Design review: a three-helix minibinder against an iron-containing alcohol dehydrogenase

The target is the iron-containing alcohol dehydrogenase from Kandleria vitulina; the sequence shown may be one domain of it. The binder is a 77-residue minibinder. Both chains are numbered from their first residue.

Target sequence: MNVYKNPTCFSRWSVRPRWMKHVLSEKTVDRFVKYGVNVFNIDPSLDKMDIANKAIEETYKFFESINIPMHLREVGIDESRIDEMAHHVAINEGLDEAWVPLQEKDISDIFRASL
Starting binder: SKFKELLQEIKDKYKKKPAAELFSNPPASSYDFADDLAAIIKDPDDDDPDSFIRGQLRIMAKYSNNPELKEEIEKVL

Folding the sequences together gives this model.
Amino acid sequence: MNVYKNPTCFSRWSVRPRWMKHVLSEKTVDRFVKYGVNVFNIDPSLDKMDIANKAIEETYKFFESINIPMHLREVGIDESRIDEMAHHVAINEGLDEAWVPLQEKDISDIFRASL
Amino acid sequence: SKFKELLQEIKDKYKKKPAAELFSNPPASSYDFADDLAAIIKDPDDDDPDSFIRGQLRIMAKYSNNPELKEEIEKVL
Repeated sequence: MNVYKNPTCFSRWSVRPRWMKHVLSEKTVDRFVKYGVNVFNIDPSLDKMDIANKAIEETYKFFESINIPMHLREVGIDESRIDEMAHHVAINEGLDEAWVPLQEKDISDIFRASL
Repeated sequence: SKFKELLQEIKDKYKKKPAAELFSNPPASSYDFADDLAAIIKDPDDDDPDSFIRGQLRIMAKYSNNPELKEEIEKVL
């Protein structure tokens, strides 16, 4: 019996760094800096965007280091499913209330970047 | 932070284990997937410097089929 009937299990972790890259901007960078310095001990004297990008990279590396499939194709998700998945999230989750408000296209872009 | 130490311990213990041995993939009828994705994408607006990893660790503990990993995370959360 294949106990892994839902191939999107690992997307919970593999999508995160792509979401981070999507929402990173001059308006959001300070929170990424706090995260990178506190969790990964990144040098706080570096440029803020450099700290943020390093923090995203360290997040990716952590999930990769425990063998999380970091690409959606590795778990059987391809281009044909992206728009359906993004639509499902958008109609059920209230993305306009998120820390960085998102629309359905943002979700499909993030999922596509995770392929 | 306590999360920095936890992440290093998890990496050291589990780097050679397939992810499928650490985590279950719930049935397709489970609605946890949509809630979990929302948590990843919506992320709460707070001052906790660990906020970006805290939700991920909670999801790891929730779906872990490895009792040692689950307990280790839950002690920190």

Everything below, poses and outcomes alike, was computed rather than measured, and experiments could disagree.

The site is mostly helical and rich in aromatic and aliphatic side chains, among them target Trp13, Trp19, Phe32, Tyr35, Phe62, Ile66 and Trp99. Target Arg12, Arg16 and Arg31 add positive charge. In the starting pose, binder helix 1 lay along target Phe40, Phe62 and Ile66, helix 2 ran past Arg12, Arg16 and Trp19, and helix 3 set Phe52 among Trp19, Phe32, Tyr35 and Trp99. Each variant was compared with the baseline, the best design up to that point.

1. The first variant combined Tyr14→Ala, Ile40→Glu, Ile41→Val and Asp43→His, and it was predicted to diminish binding. On helix 2, Ile40 had rested against target Arg16; Glu40 formed a salt bridge with it instead. Val41 kept the contact with target Trp19 and added Ala98. Elsewhere, the backbone bond from Lys15 to target Asn67 disappeared. The new salt bridge evidently did not offset the rest, but the four effects cannot be separated. The baseline stayed as it was.

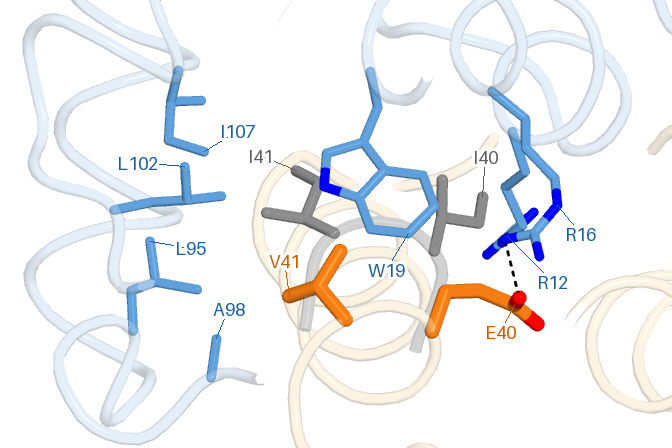
Ile41→Val and Ile40→Glu beside target Arg16, Trp19 and Ala98, with the old side chains gray, the new ones orange and the target's residues blue. Dashes in these pictures mark polar contacts in a single prediction; the text goes by what most predictions agree on, which may be fewer bonds.

2. Met60→Arg, on helix 3, brought a large predicted loss. Met60 had sat against target Trp13 and Phe62. With Arg60 the model could not place the binder reliably, so no new contacts can be read. A likely reason is that a charged side chain suits this greasy, aromatic spot poorly. The baseline was kept.

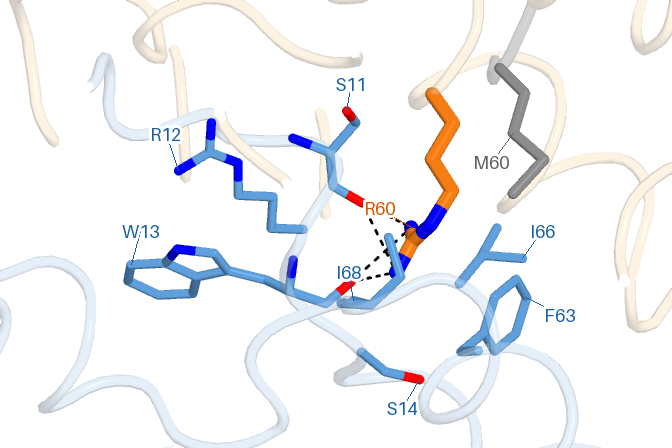
Met60→Arg near target Trp13, Phe63 and Ile66.

3. Lys15→Arg, Phe23→Pro, Tyr63→Phe and Asn65→Ala were made together, with a predicted loss. Phe23, in the loop after helix 1, had touched target Phe10, Trp13, Ile66 and Ile68; Pro23 reached only Phe10. Arg15 lost the backbone bond to target Asn67, Phe63 still lay on target Arg12, and residue 65 had no steady contact either way. The smaller, ring-poor surface at position 23 may have contributed, but the whole pose also shifted. The baseline was unchanged.

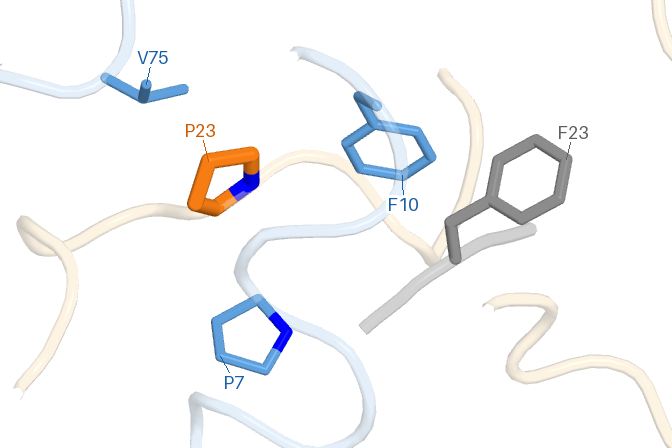
Phe23→Pro near target Pro7, Phe10 and Val75, with the old binder laid onto the new pose.

4. Ile41→Leu, alone on helix 2, was predicted to boost binding. Ile41 had contacted only target Trp19, whereas Leu41 also met Val15, Leu95, Leu102 and Ile110. The two side chains are equally greasy but differently branched, and the leucine shape probably filled this pocket better. Leu41 was carried forward into the baseline.

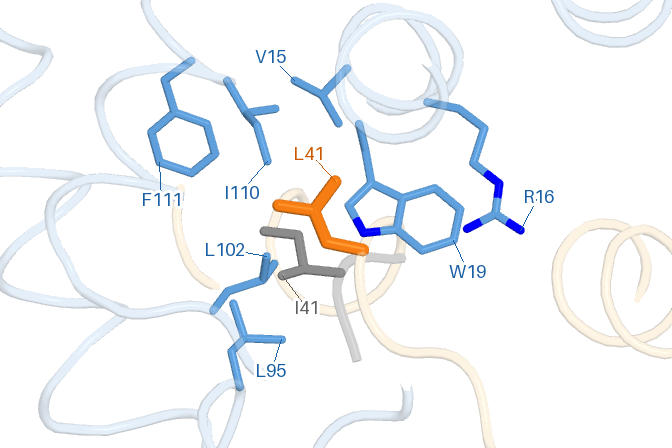
Ile41→Leu among target Val15, Trp19, Leu95, Leu102 and Ile110.

5. Lys4→His, Asn25→Glu, Asp36→Gln and Ile40→Trp together gave a predicted loss. Gln36 kept a hydrogen bond to target Arg12 but gave up the salt bridge made by Asp36. Trp40 touched only target Arg16, where Ile40 had also reached Arg12, Trp13 and Val15 and made a backbone bond to Arg16. His4 gained bonds near target Val39 and Asn41. Losing a negative charge beside an arginine is a plausible part of the cost, though not an isolated one. The baseline stood.

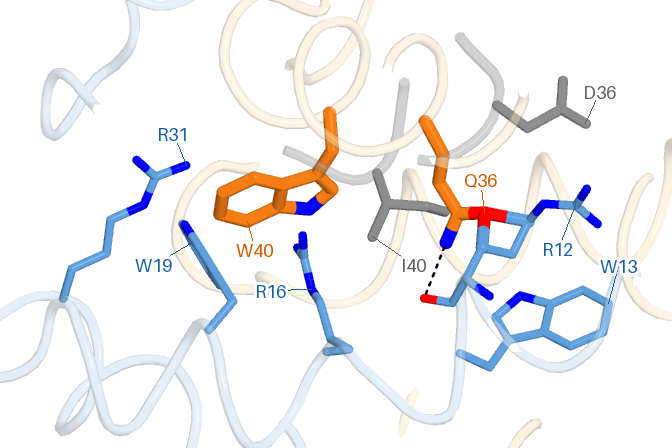
Ile40→Trp and Asp36→Gln near target Arg12, Trp13 and Arg16, with the old binder laid onto the new pose.

6. Asp50→Glu, in the loop before helix 3, was predicted to diminish binding. Asp50 had only a weak contact with target Asn38, and Glu50 an equally weak one with Val39. Charge was preserved and only length changed. Farther away, the backbone bond from Asn25 to target Arg12 was lost while Leu37 gained target Val89. These contacts do not explain the result. Asp50 stayed in the baseline.

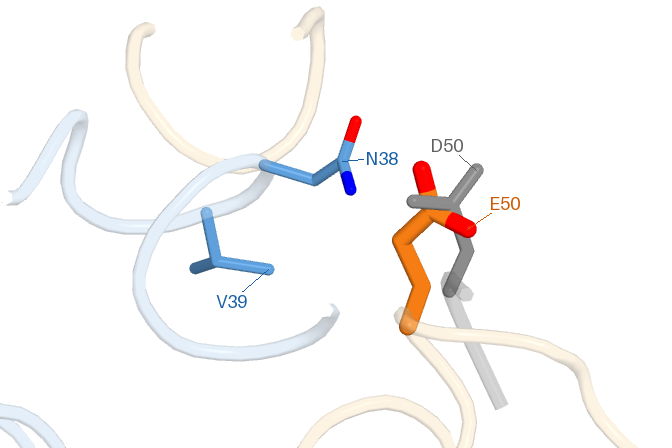
Asp50→Glu near target Asn38 and Val39.

7. Gln56→Asp, on helix 3, also gave a predicted loss. Gln56 had hydrogen-bonded to target Trp13 and lain against Arg16. Asp56 formed a salt bridge with Arg16, and touched Trp13 and Phe63 as well. On paper that looks richer, so the local contacts do not account for the outcome. The baseline kept Gln56.

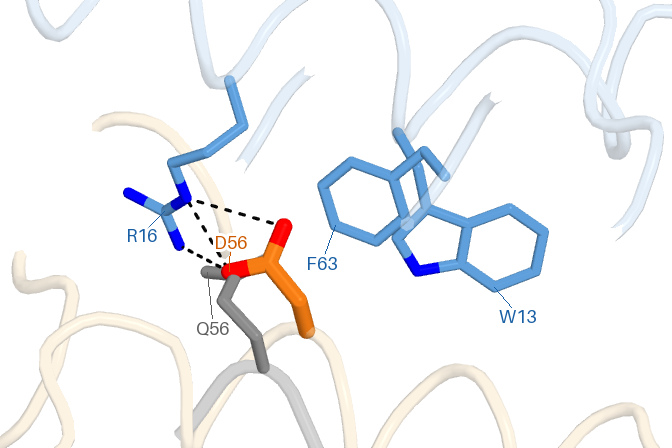
Gln56→Asp near target Trp13, Arg16 and Phe63.

8. Leu7→Tyr, Lys11→His, Asp35→Arg and Ile53→Lys, made together, led to a large predicted loss. Tyr7 still met target Phe62 but exchanged Phe40 for Val39, and His11 hydrogen-bonded to Ser65. Arg35 remained against target Glu93 but lost the bond Asp35 had made to His88. Lys53 kept Val39 and lost Tyr35. Putting a charge where Ile53 had sat on greasy neighbors may have hurt, but no single substitution can be blamed. The baseline was retained.

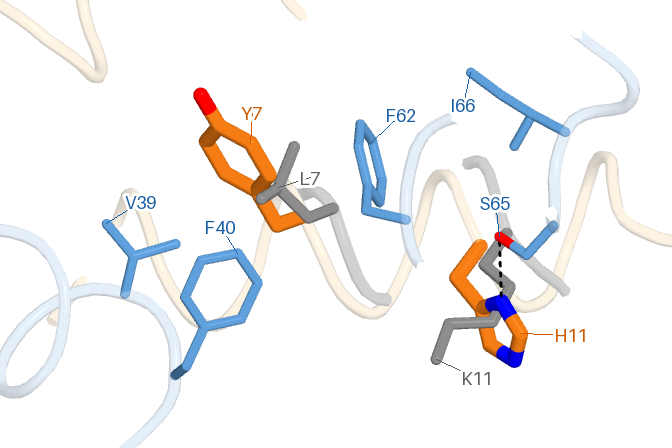
Leu7→Tyr and Lys11→His near target Val39, Phe40, Phe62 and Ser65.

9. Ile59→Leu, on helix 3, was predicted to leave binding about where it was. Ile59 had packed against target Trp13; Leu59 only grazed it, while Tyr63 newly reached the same tryptophan. Similar size and greasiness probably made the exchange neutral. The baseline did not change.

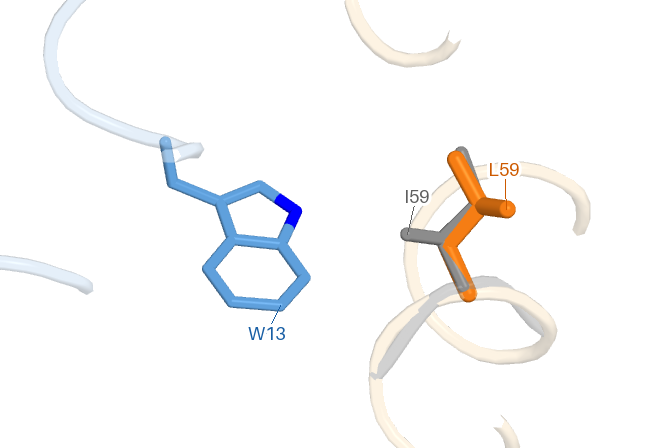
Ile59→Leu beside target Trp13.

10. Tyr14→Gln, near the end of helix 1, brought a large predicted loss. Tyr14 had made only light contact with target Ile66 and Asn67, and Gln14 still rested on Ile66. However, the backbone bonds from Lys15 to target Asn67 and from Asn25 to Arg12 both vanished. Replacing an aromatic ring with a polar side chain may matter here, though the direct contacts do not explain so large an effect. Tyr14 remained in the baseline.

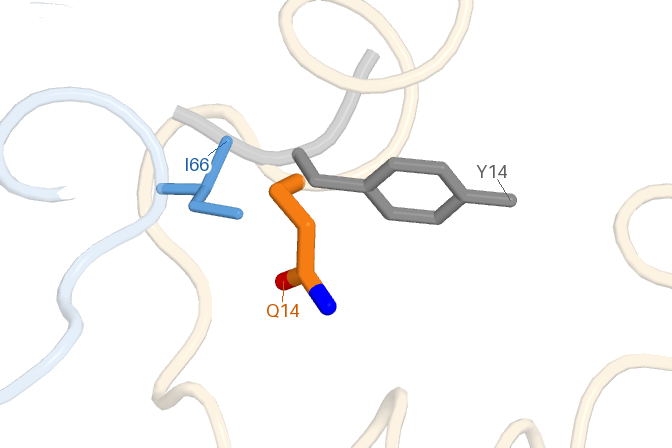
Tyr14→Gln beside target Ile66.

11. Lys4→Glu, Ala19→Phe, Phe23→Tyr and Phe52→Tyr formed one variant, with a large predicted loss. Tyr52 stayed among target Trp19, Phe32 and Tyr35 and gained Met20, but lost Arg31 and Trp99. Tyr23 lost Trp13, while Phe19 exchanged Ile68 for Thr8. Helix 1 also loosened, with Leu7 leaving Phe40 and Ile10 leaving Phe62. Added hydroxyls in aromatic surroundings are a possible cost, but the four changes remain entangled. The baseline held.

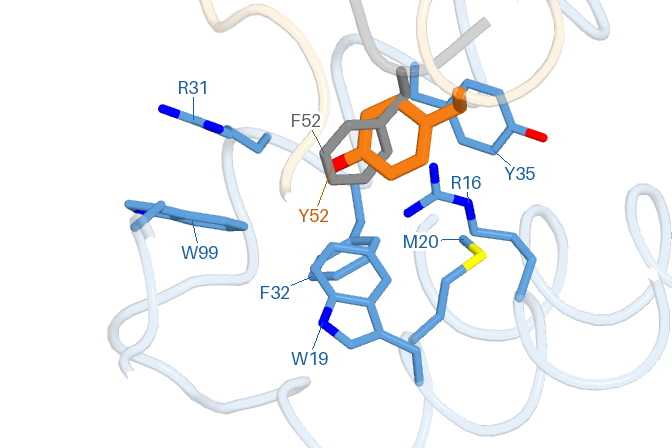
Phe52→Tyr among target Trp19, Met20, Phe32, Tyr35 and Trp99.

12. Lys4→Arg, Lys17→Thr, Phe33→Trp and Tyr63→Gln together were predicted to boost binding. Trp33, on helix 2, contacted target Pro7, Met85 and His88, whereas Phe33 had touched Thr8, Leu72, Val75, Ile77 and Met85. Gln63 made a hydrogen bond to target Trp13 in place of Tyr63's contact with Arg12. Arg4 moved from Asn41 to Val39, and Thr17 preserved the backbone bond to Asn67. The larger aromatic surface of Trp33 may have helped, but the gain belongs to the set. All four substitutions entered the baseline.

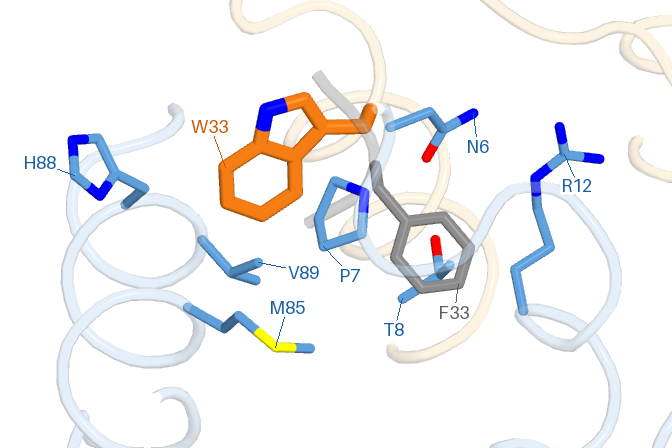
Phe33→Trp near target Pro7, Thr8, Met85 and His88.

13. Phe23→Tyr, Tyr31→Leu, Ala38→Tyr and Pro44→Trp gave a large predicted loss. Before, Phe23 had contacted target Trp13 and Ile68, Tyr31 had contacted His88, and Pro44 had made a backbone bond to Arg31. The model found no dependable pose for the variant, so the fate of these contacts is unknown. Two bulky additions, at 38 and 44, may have been hard to accommodate. The baseline stayed in place.

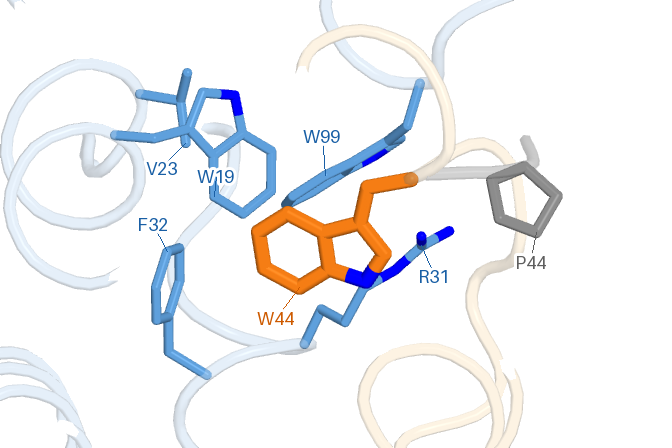
Pro44→Trp near target Trp19, Arg31, Phe32 and Trp99, with the variant laid onto the earlier design's pose.

14. Pro44→Ile, by itself, made almost no predicted difference. The backbone bond from residue 44 to target Arg31 survived, which fits a side chain that does little at the interface. Small losses and gains elsewhere did not add up to a clear change. Pro44 was kept.

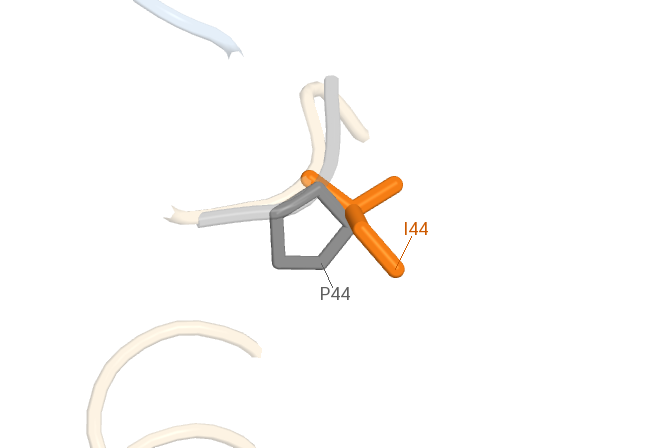
Pro44→Ile, with no target residue close enough to be drawn.

15. Ala19→Gln, in the loop after helix 1, was likewise predicted to be neutral. Ala19 had touched target Ile68; Gln19 reached Asn67 and Pro69 too. Meanwhile Trp33 lost its contacts with target Pro7 and His88, and Asn25 lost a hydrogen bond to Asn6. The local gain and distant losses may have cancelled. The baseline kept Ala19.

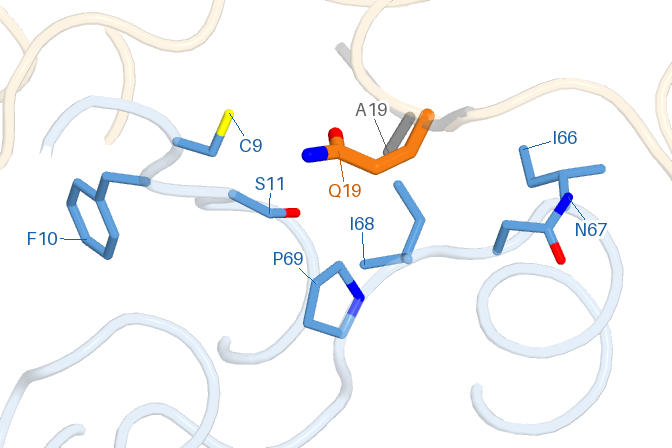
Ala19→Gln near target Asn67, Ile68 and Pro69.

16. Ser24→Asn, in the same loop, left predicted binding essentially level. Residue 24 held target Arg12 through a backbone hydrogen bond both before and after, so swapping one polar side chain for another probably mattered little. Ser24 stayed.

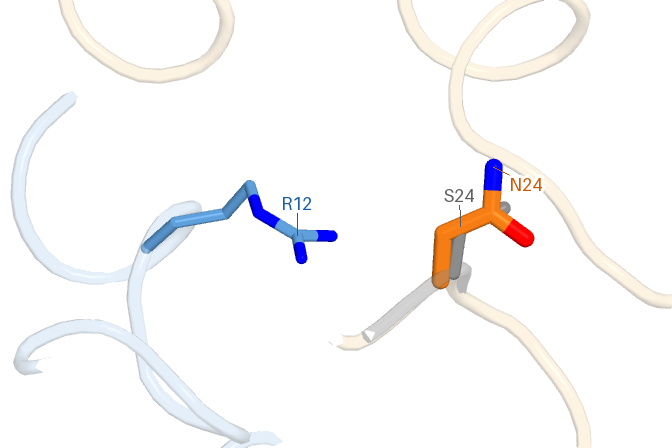
Ser24→Asn beside target Arg12.

17. Leu41→Ile restored the starting residue at this position, and predicted binding came out about equal. Ile41 kept the backbone bond to target Trp19 and touched Leu95, Leu102 and Ile107, while giving up Val15, Ile110 and Phe111. Leucine's earlier advantage therefore did not reappear in this altered background; both greasy side chains seemed acceptable. The baseline retained Leu41.

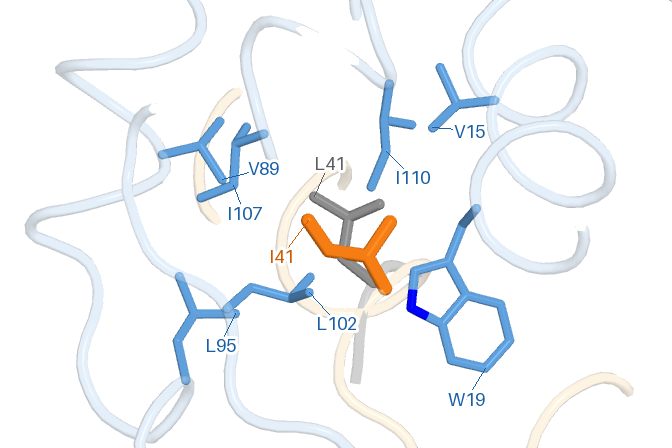
Leu41→Ile among target Val15, Trp19, Leu95, Leu102, Ile107 and Ile110.

18. Ser29→Thr, Leu37→Lys, Ser51→Gly and Phe52→Trp were combined, with a predicted loss. Leu37 had lain against target Thr8, Arg12, Val89 and Phe111; Lys37 instead bonded to the backbone of Asn92 and Glu93. Gly51 could not replace the hydrogen bond from Ser51 to target Arg31. Trp52 kept most of its aromatic neighbors. Trading greasy contact for charge at 37 is a plausible cost, but the pose shifted and the causes stay mixed. The baseline remained.

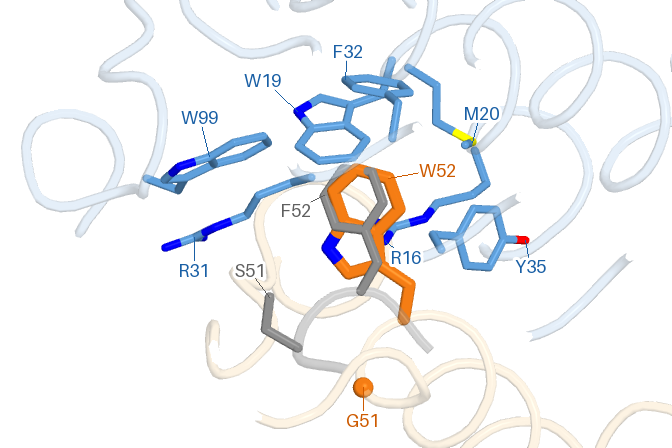
Phe52→Trp and Ser51→Gly among target Trp19, Arg31, Phe32, Tyr35 and Trp99.

19. Lys15→Tyr, Asp35→Arg, Ile40→Lys and Asp50→Tyr together produced a large predicted loss. Lys40 kept the backbone bond to target Arg16 but lost the side-chain contacts with Arg12, Trp13 and Arg16. Tyr15 gave up the backbone bond to Asn67, and Tyr50 replaced a hydrogen bond to Asn38 with packing on Asn38 and Val39. A positive charge near two arginines probably did not help, though its share is unknown. The baseline was not replaced.

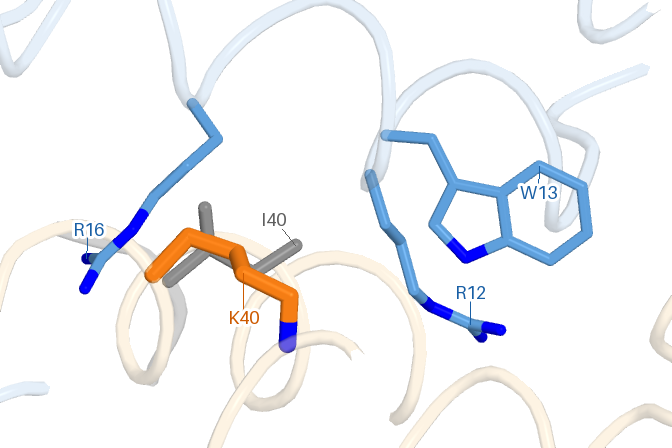
Ile40→Lys near target Arg12, Trp13 and Arg16.

The best design was therefore the baseline set by variant 12. It differs from the start by Lys4→Arg, Lys17→Thr, Phe33→Trp, Ile41→Leu and Tyr63→Gln, and its predicted gain over the start was large.

Final binder: SKFRELLQEIKDKYKKTPAAELFSNPPASSYDWADDLAAILKDPDDDDPDSFIRGQLRIMAKQSNNPELKEEIEKVL

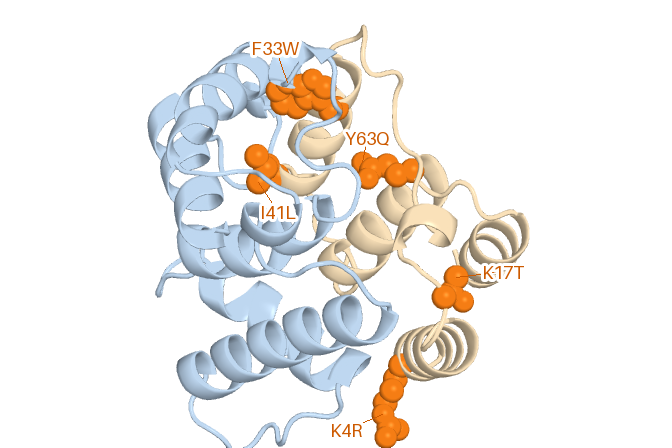
The whole final complex, with the target pale blue, the binder pale orange and the side chains that differ from the start shown as orange spheres.

What this target wants from a binder, as far as the predictions show, is a greasy and aromatic core framed by well-placed polar groups. Position 60 carries the clearest warning: it faced target Trp13 and Phe62, and arginine alone was heavily penalized, so a greasy side chain is favored. Position 41 favors leucine or isoleucine against target Trp19 and its aliphatic neighbors; leucine won once, then tied. Position 59 tolerates either. Phe52 is best left alone, since Tyr and Trp appeared only in losing combinations, and the same caution covers Phe23, Leu37 and Ile53. Trp33 is worth keeping with its partners Arg4, Thr17 and Gln63, although their separate contributions are unknown.

Around this core, Tyr14 deserves protection, as glutamine alone was costly. Asp50 and Gln56 are also favored, because even the close replacements Glu50 and Asp56 lost. The latter shows that a new salt bridge with target Arg16 does not guarantee a gain. Asp36 pairs sensibly with target Arg12, and Ile40 outlasted Glu, Trp and Lys, though all of these were tested in groups. Positions 19, 24 and 44 offer more freedom: Gln19, Asn24 and Ile44 were each neutral alone, while Phe19 and Trp44 fell within losing sets. The main things to avoid are charge in the greasy core and several simultaneous changes to residues that already fit.